# Nanobody variants against a PAS domain-containing protein

The target was a PAS domain-containing protein from Bacillota.

Target sequence: MSDTEYFDFFKGIVDSEEGPIVICNLDYRIVYANPAANTYYSTVSPLEGKLLESLMDEEMMSKVVMSVEWFKEDKKNNKVYALHDSKHNVDMYILAIRKHNEKLIGFYGRREDRNPDRGRQFDLD

Starting nanobody, numbered sequentially along the chain: QLQLVESGGGLVQAGGSMRLSCAASRNIADLSTGWHRQAPGKQRELVAKIFVHKIDYADSVKGRFTISRDNTKNTVYLQMNSLKVEDTAVYYCAAYLPISTLTYWGQGTQVTVSS

In silico complex, binder last:
């Protein structure tokens, strides 16, 4: 499989996610945001190339920075539960991105919708 | 506990340059940090503040002073160029907790600009 084919598959997975995914480098710059993220942050969209602190207040940005510093301490430190949004019933996570499961190269934010799923379901009797 | 220790102050001729350093006792990457100054008989005033990429300067120092931070050394810097006699003050390093109004202060370093 060529590098272009791998890129298309992995980008397709990220873009297919219903929740916003924001991917940042270690300088806290957004390197990629899926379609859901650009919809969610539509007033400041497109997100790619923007500084992460332009999307959030100082308290949340401080939590992001603290999480990334924790990732730098040990390669086993890979996931932080950032907060629960009770208004939308959503959990928010900050996750490390590593090359070869070792070198920290970035991080991403994602959400977990805690509401019951009402999407398409096929009967497989 | 967070401790802040300033260095680099002293006497400098007007028009000259000086670099202040503030060494922190722990990682400060997650904190807003900056410099304040207090001239004799005056209130302490913000000079410069940095958090990640967000930088604020007092109008009186814009274009002459540059704040920076090296998170690998837990150190905040203030590069002061084109110094004026009115820049004479004790300069304090500060770190701000984002959740509370608590501010950590260094003991200060004297900067004296002579004409």
């Amino acid at each position: 499989m060529s590098d272009t084919e791998y890129f298309d598959f992995f980008k397709g997975i990220v873009d297919s996610e219903e929740g916003p995914i924001v991917i940042c480098n270690l300088d806290y710059r957004i390197v990629y945001a899926n379609p859901a993220a650009n919809t969610y942050y539509s007033t400041v969209s497109p997100l790619e190339g923007k500084l992460l602190e332009s999307l959030m207040d100082e308290e949340m940005m401080s939590k992001v920075v603290m999480s990334v510093e924790w990732f730098k301490e040990d390669k086993k430190n890979n996931k932080v539960y950032a907060l629960h949004d009770s208004k939308h019933n959503v959990d928010m996570y900050i996750l490390a991105i590593r090359k070869h499961n070792e070198k920290l190269i970035g991080f991403y934010g994602r959400r977990e919708d805690r509401n019951p799923d009402r999407g398409r379901q096929f009967d497989l009797d | 506990q967070l401790q802040l220790v300033e260095s680099g102050g002293g006497l400098v001729q007007a028009g000259g340059s000086m670099r202040l350093s503030c060494a922190a006792s722990r990682n400060i990457a997650d904190l807003s940090t900056g410099w304040h100054r207090q001239a004799p008989g005056k209130q302490r005033e913000l000079v410069a503040k940095i958090f990640v990429h967000k930088i604020d300067y007092a109008d009186s120092v814009k274009g002459r002073f540059t704040i920076s931070r090296d998170n690998t050394k837990n150190t905040v810097y203030l590069q002061m160029n084109s110094l004026k006699v009115e820049d004479t003050a004790v300069y304090y390093c500060a770190a701000y907790l984002p959740i509370s109004t608590l501010t950590y202060w260094g003991q200060g370093t004297q900067v004296t600009v002579s004409s």

All structures and binding effects described here came from computation, not from experiment.

## The CDR loops against the target's helices

The first mutant combined p.Phe51Lys, p.His53Asn and p.Pro98Asn. In the starting binder, Phe51 lay against target Glu58, Met61 and Ser62, His53 hydrogen-bonded to target Asp27 and Glu53, and Pro98 touched target Ser62. The mutant ranked far lower, so the start remained the baseline. It could not be placed reliably on the target. Replacing a packed ring with a charge was a plausible cause, but the edits were not separated.

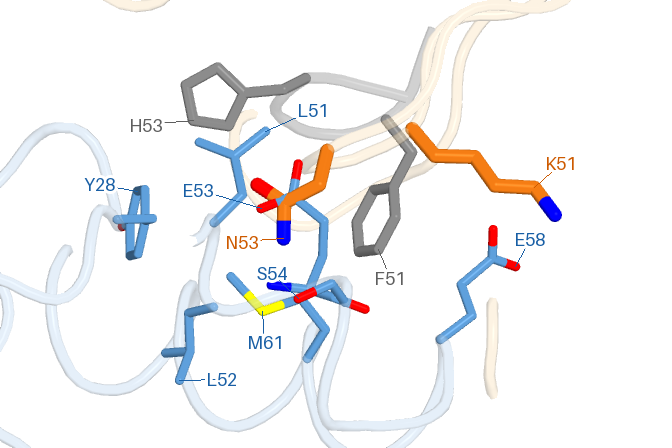
Edits p.His53Asn and p.Phe51Lys are overlaid on the starting pose, with old side chains gray, new ones orange and target residues, including Glu53, Glu58 and Met61, blue. These views use one predicted model apiece and draw its polar contacts as dashes; a bond that most other predictions lack is treated as absent in the text.

In CDR1, p.Asp30Pro replaced an aspartate that rested on target Val65 and Met66 and made a backbone hydrogen bond to target Ser62. It was predicted to improve binding greatly and became the baseline. Proline kept those contacts, and binder Ile99 gained one with target Lys63. A nonpolar ring probably suited the valine and methionine better than a carboxylate, and may also have stiffened the loop.

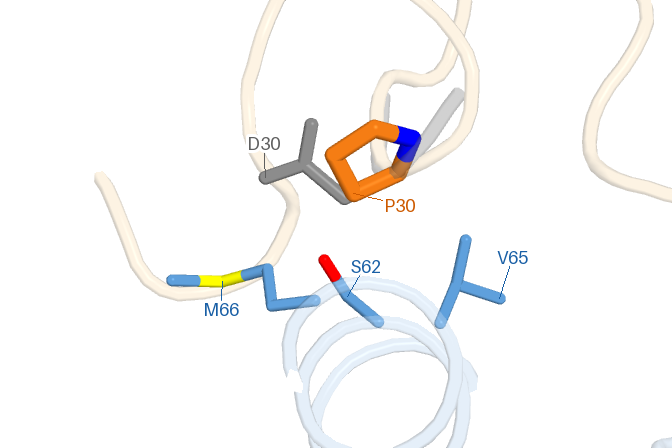
Edit p.Asp30Pro is shown with target Ser62, Val65 and Met66.

## CDR3 and the contact with target Asp27

Edit p.Leu102Gln changed a CDR3 residue with no lasting target contact. The ranking hardly moved, and leucine stayed. Glutamine did not engage the target either, which probably explained the indifference.

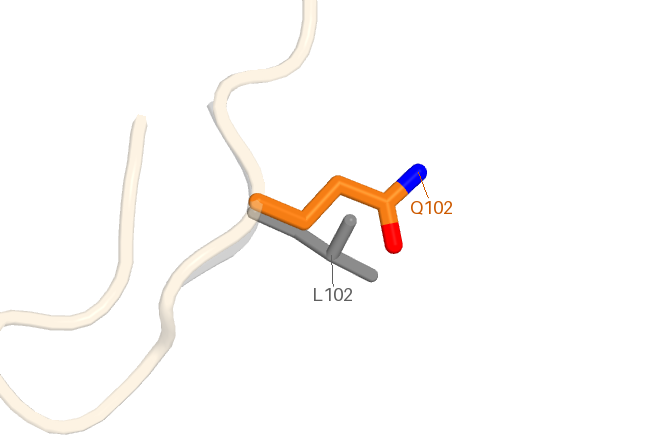
Edit p.Leu102Gln is shown, with no target residue near enough to draw.

Next, p.Ile99Asp put an acid where isoleucine had touched target Glu59 and Lys63. It was expected neither to help nor to hurt, and was not kept. Aspartate lay against Glu59 despite their like charges, while binder Pro98 lost a contact with target Glu58. The contacts did not explain why this cost so little.

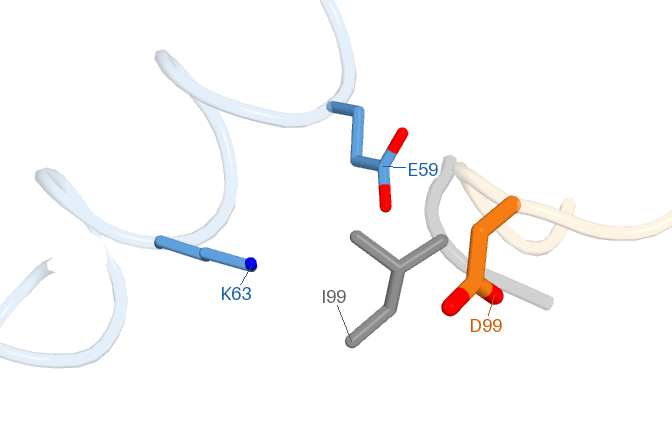
Edit p.Ile99Asp appears beside target Glu59 and Lys63.

Another mutant joined p.His53Lys, p.Leu97Ser and p.Thr101Lys. Binder His53 had hydrogen-bonded to target Asp27 and Glu53, Leu97 had grazed target Ser62 and Met66, and Thr101 had no stable partner. The combination was predicted to strengthen binding, and all three edits entered the baseline.

Binder Lys53 traded the histidine's hydrogen bonds for a salt bridge to target Asp27, Ser97 made no lasting contact, and Lys101 formed a salt bridge to target Glu59. Binder Ile99 exchanged target Glu59 for Ser62, and binder Val52 lost target Glu53. Pairing lysines with acids may have helped, but this mutant alone could not show which edit mattered.

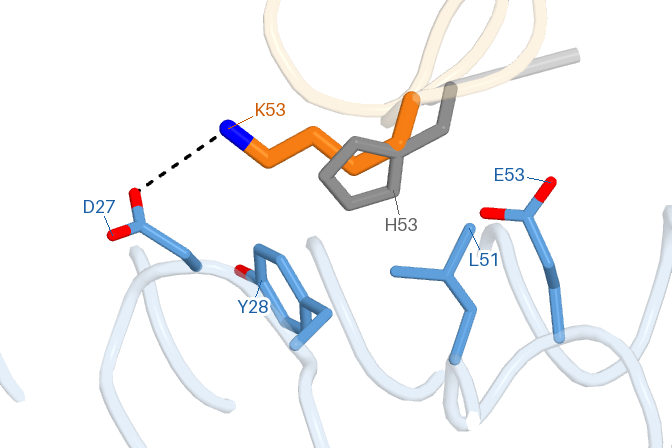
Edit p.His53Lys is shown among target Asp27, Tyr28, Leu51 and Glu53.

Edit p.Ser97Asp altered the new serine, which had no regular target partner. Predicted binding was about the same, so serine remained. Aspartate only brushed target Ser62, probably too lightly to matter.

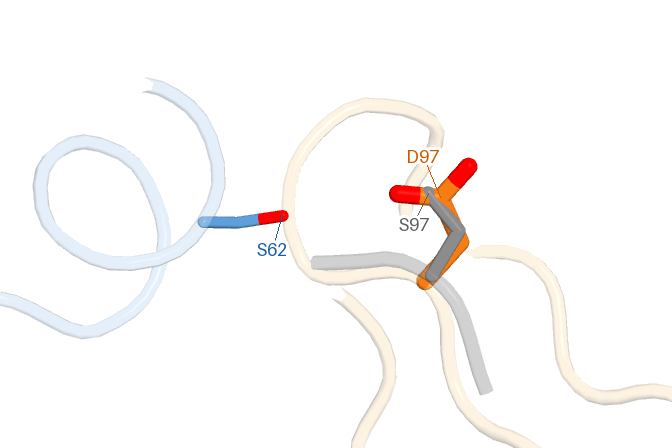
Edit p.Ser97Asp appears with target Ser62.

With p.Lys53His, histidine returned in place of the lysine that paired with target Asp27 and touched target Leu51. This mutant ranked higher and became the baseline. Histidine recovered its hydrogen bonds to target Glu53 and to both the backbone and side chain of target Asp27, and binder Val52 again touched Glu53. The compact ring apparently fitted this polar site better than a flexible charge. The earlier combination had therefore probably gained through p.Leu97Ser, p.Thr101Lys or both, in spite of Lys53.

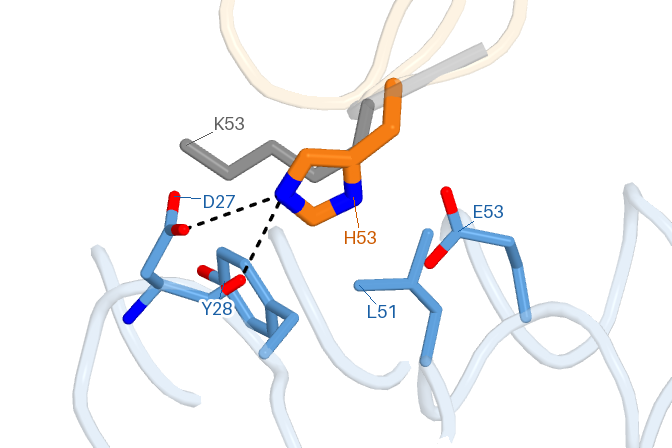
Edit p.Lys53His is shown with target Asp27, Tyr28, Leu51 and Glu53.

## The surface from target Glu58 to Met66

Edit p.Phe51Glu replaced the CDR2 ring lying across target Glu58, Met61 and Ser62. It was predicted to impair binding severely, and the baseline stood. No dependable pose emerged. Glutamate probably gave up the packing on methionine while bringing negative charge toward Glu58.

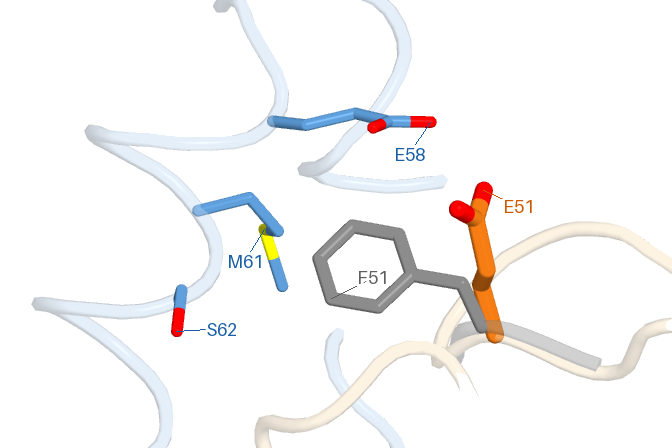
Edit p.Phe51Glu is overlaid on the baseline pose beside target Glu58, Met61 and Ser62.

In p.Pro30Leu, leucine replaced the proline resting on target Ser62, Val65 and Met66. The mutant was expected to be a weaker binder, so proline stayed. Leucine kept the backbone hydrogen bond and both nonpolar partners, but no longer packed against Ser62. Since proline outranked both aspartate and leucine, its shape or rigidity probably mattered beyond being nonpolar.

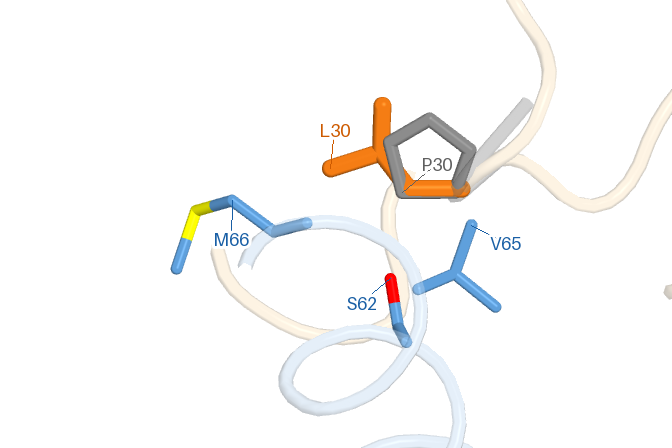
Edit p.Pro30Leu appears against target Ser62, Val65 and Met66.

Edit p.Val52Tyr enlarged a side chain nestled among target Tyr28, Glu53 and Met61. It ranked far lower and was dropped. Tyrosine reached target Val65 but lost Glu53, and neighbouring binder His53 lost its hydrogen bonds and packing with target Asp27. The large ring likely pushed CDR2 out of position.

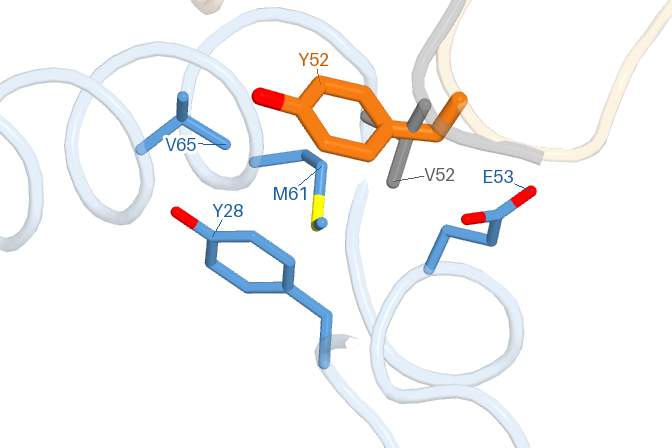
Edit p.Val52Tyr is shown with target Tyr28, Glu53, Met61 and Val65.

In CDR3, p.Ile99Pro replaced an isoleucine that by now touched target Ser62, Lys63 and Met66. Predicted binding was essentially unchanged, and isoleucine was retained. Proline met the same residues, suggesting that either nonpolar shape could cover this patch.

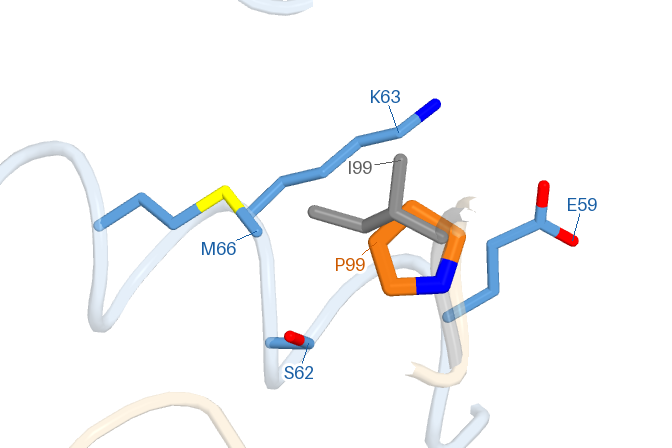
Edit p.Ile99Pro appears with target Glu59, Ser62, Lys63 and Met66.

Edit p.Phe51Leu put a smaller nonpolar group in place of the ring spanning target Glu58, Met61 and Ser62. It was expected to hurt and was set aside. Of those partners, leucine kept only Glu58, although binder Lys54 gained a backbone hydrogen bond to target Glu53 and binder Pro98 reached target Glu59. Leucine cost less than glutamate had, so the site seemed to favor both nonpolar character and the ring's breadth.

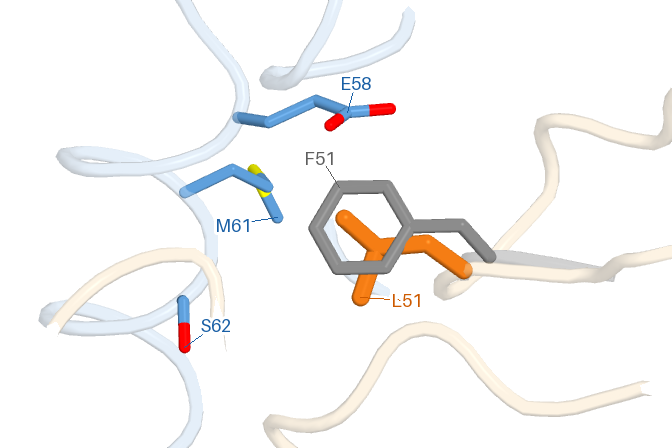
Edit p.Phe51Leu is shown beside target Glu58, Met61 and Ser62.

## CDR2 and its flanking loops

Edits p.His53Lys, p.Pro98Asn and p.Ile99Asn came together. Binder His53 had bonded to target Asp27 and Glu53, Pro98 had touched target Glu58 and Ser62, and Ile99 had covered target Ser62, Lys63 and Met66. The set was predicted to weaken binding greatly and was discarded. Lysine again formed a salt bridge to Asp27 but kept only the backbone hydrogen bond to Glu53. Binder Asn98 added target Glu59, whereas Asn99 retained only target Met66, and binder Asn27, Pro30 and Val52 each lost some packing. Lysine had already ranked below histidine, but the asparagines' share of the loss was unresolved.

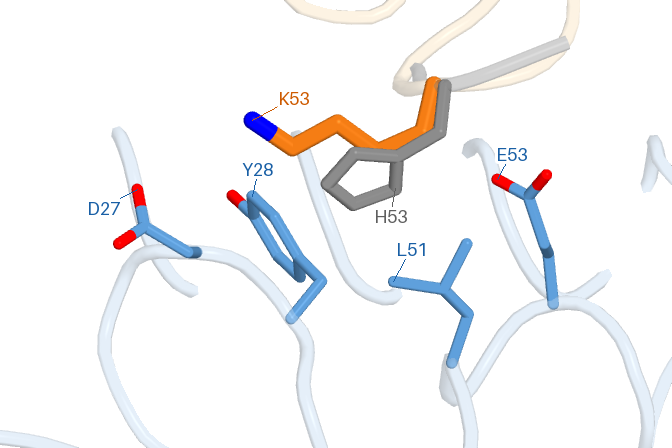
Edit p.His53Lys appears among target Asp27, Tyr28, Leu51 and Glu53.

The next mutant carried p.Ala29Tyr, p.Val52Leu and p.Ile99Asn. Alanine had touched target Glu69; valine, target Tyr28, Glu53 and Met61; and isoleucine, target Ser62, Lys63 and Met66. It ranked lower, leaving the baseline in place. Binder Tyr29 added target Tyr28 and Val65, binder Leu52 also reached Val65, and binder Ser32 and Lys49 made polar contacts with target Glu58. However, binder Asn99 held only Met66, His53 lost a hydrogen bond to target Asp27, and binder Asn27 and Pro30 lost packing. The new contacts apparently did not repay the losses, though no single edit could be blamed.

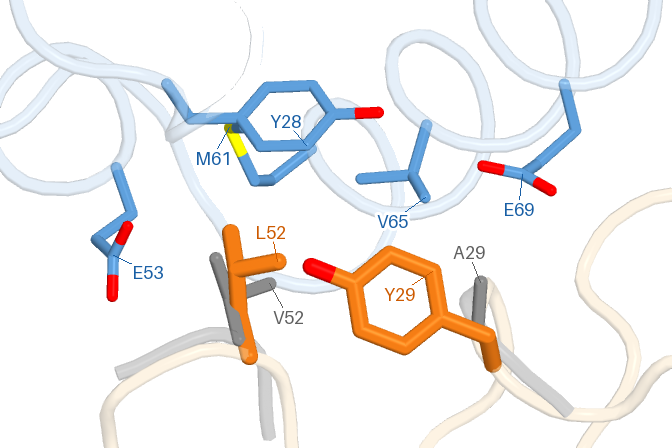
Edits p.Val52Leu and p.Ala29Tyr are shown with target Tyr28, Glu53, Met61, Val65 and Glu69.

Edit p.His53Tyr exchanged one ring for another where histidine met target Asp27, Leu51 and Glu53. It was predicted to impair binding, and histidine stayed. Tyrosine touched and hydrogen-bonded to Asp27 alone, and binder Val52 also lost Glu53. Like lysine, it seemed unable to link the two acids as histidine did.

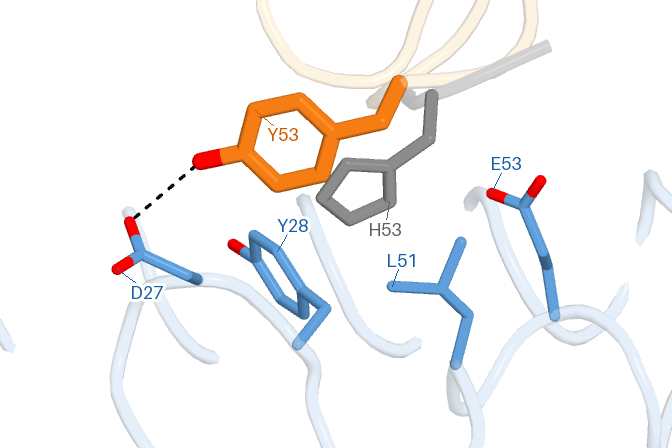
Edit p.His53Tyr appears with target Asp27, Tyr28, Leu51 and Glu53.

With p.Val52Glu, an acid replaced the valine touching target Tyr28, Glu53 and Met61. This mutant was expected to be a weaker binder and was not adopted. Glutamate kept Tyr28 and reached target Val65, but lost Met61 and sat near negatively charged Glu53. Repulsion and poorer nonpolar packing probably outweighed a new backbone hydrogen bond from binder Lys54 to target Glu53.

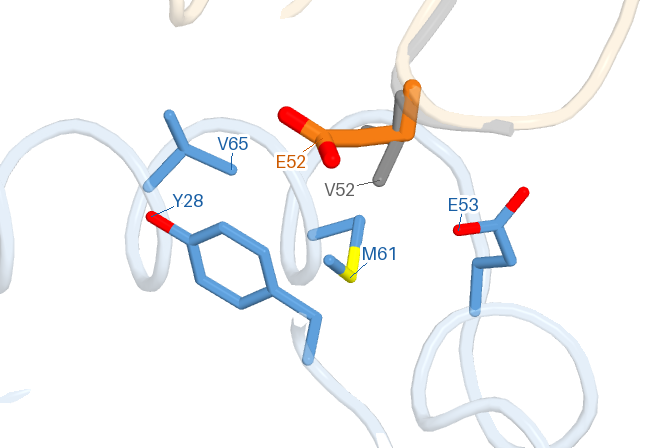
Edit p.Val52Glu is shown among target Tyr28, Glu53, Met61 and Val65.

Edit p.Leu102Arg added positive charge where leucine had no lasting target contact. It ranked about level with the baseline and was not kept. Like glutamine, arginine found no partner, suggesting that this position lay outside the interface.

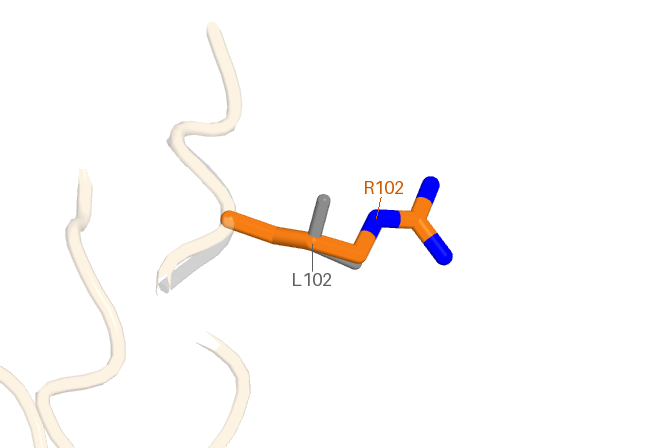
Edit p.Leu102Arg is shown, with no target residue within drawing range.

## The whole interface

The best design carried p.Asp30Pro, p.Leu97Ser and p.Thr101Lys. It ranked far higher than the start, and its interface was predicted with confidence.

Final sequence: QLQLVESGGGLVQAGGSMRLSCAASRNIAPLSTGWHRQAPGKQRELVAKIFVHKIDYADSVKGRFTISRDNTKNTVYLQMNSLKVEDTAVYYCAAYSPISKLTYWGQGTQVTVSS

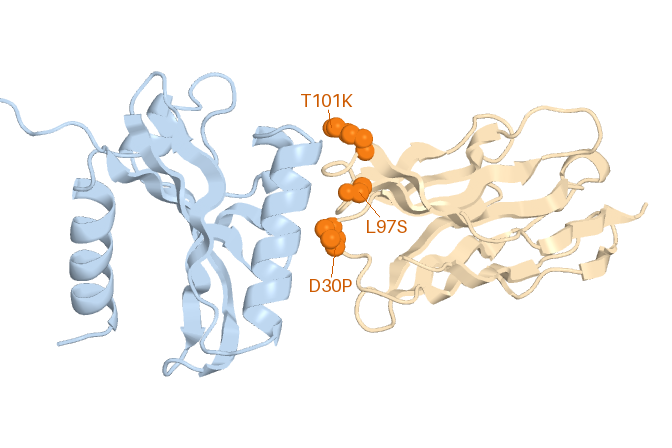
The final complex shows the target in pale blue and the binder in pale orange, with Pro30, Ser97 and Lys101 as orange spheres.

The predictions favored an interface carried by binder positions 30 and 51 to 53. They preferred proline at 30 against target Ser62, Val65 and Met66, and a broad aromatic ring at 51 over target Met61. Beside these, they favored a small nonpolar valine at 52 and a histidine at 53 linking target Asp27 and Glu53.

In CDR3, lysine at 101 opposite target Glu59 was plausibly useful, though never separated from the edit at 97. Positions 97, 99 and 102 tolerated the single edits tried. The predictions argued against acids at 30, 51 or 52, leucine at 30 or 51, a bulky ring at 52, and lysine or tyrosine at 53.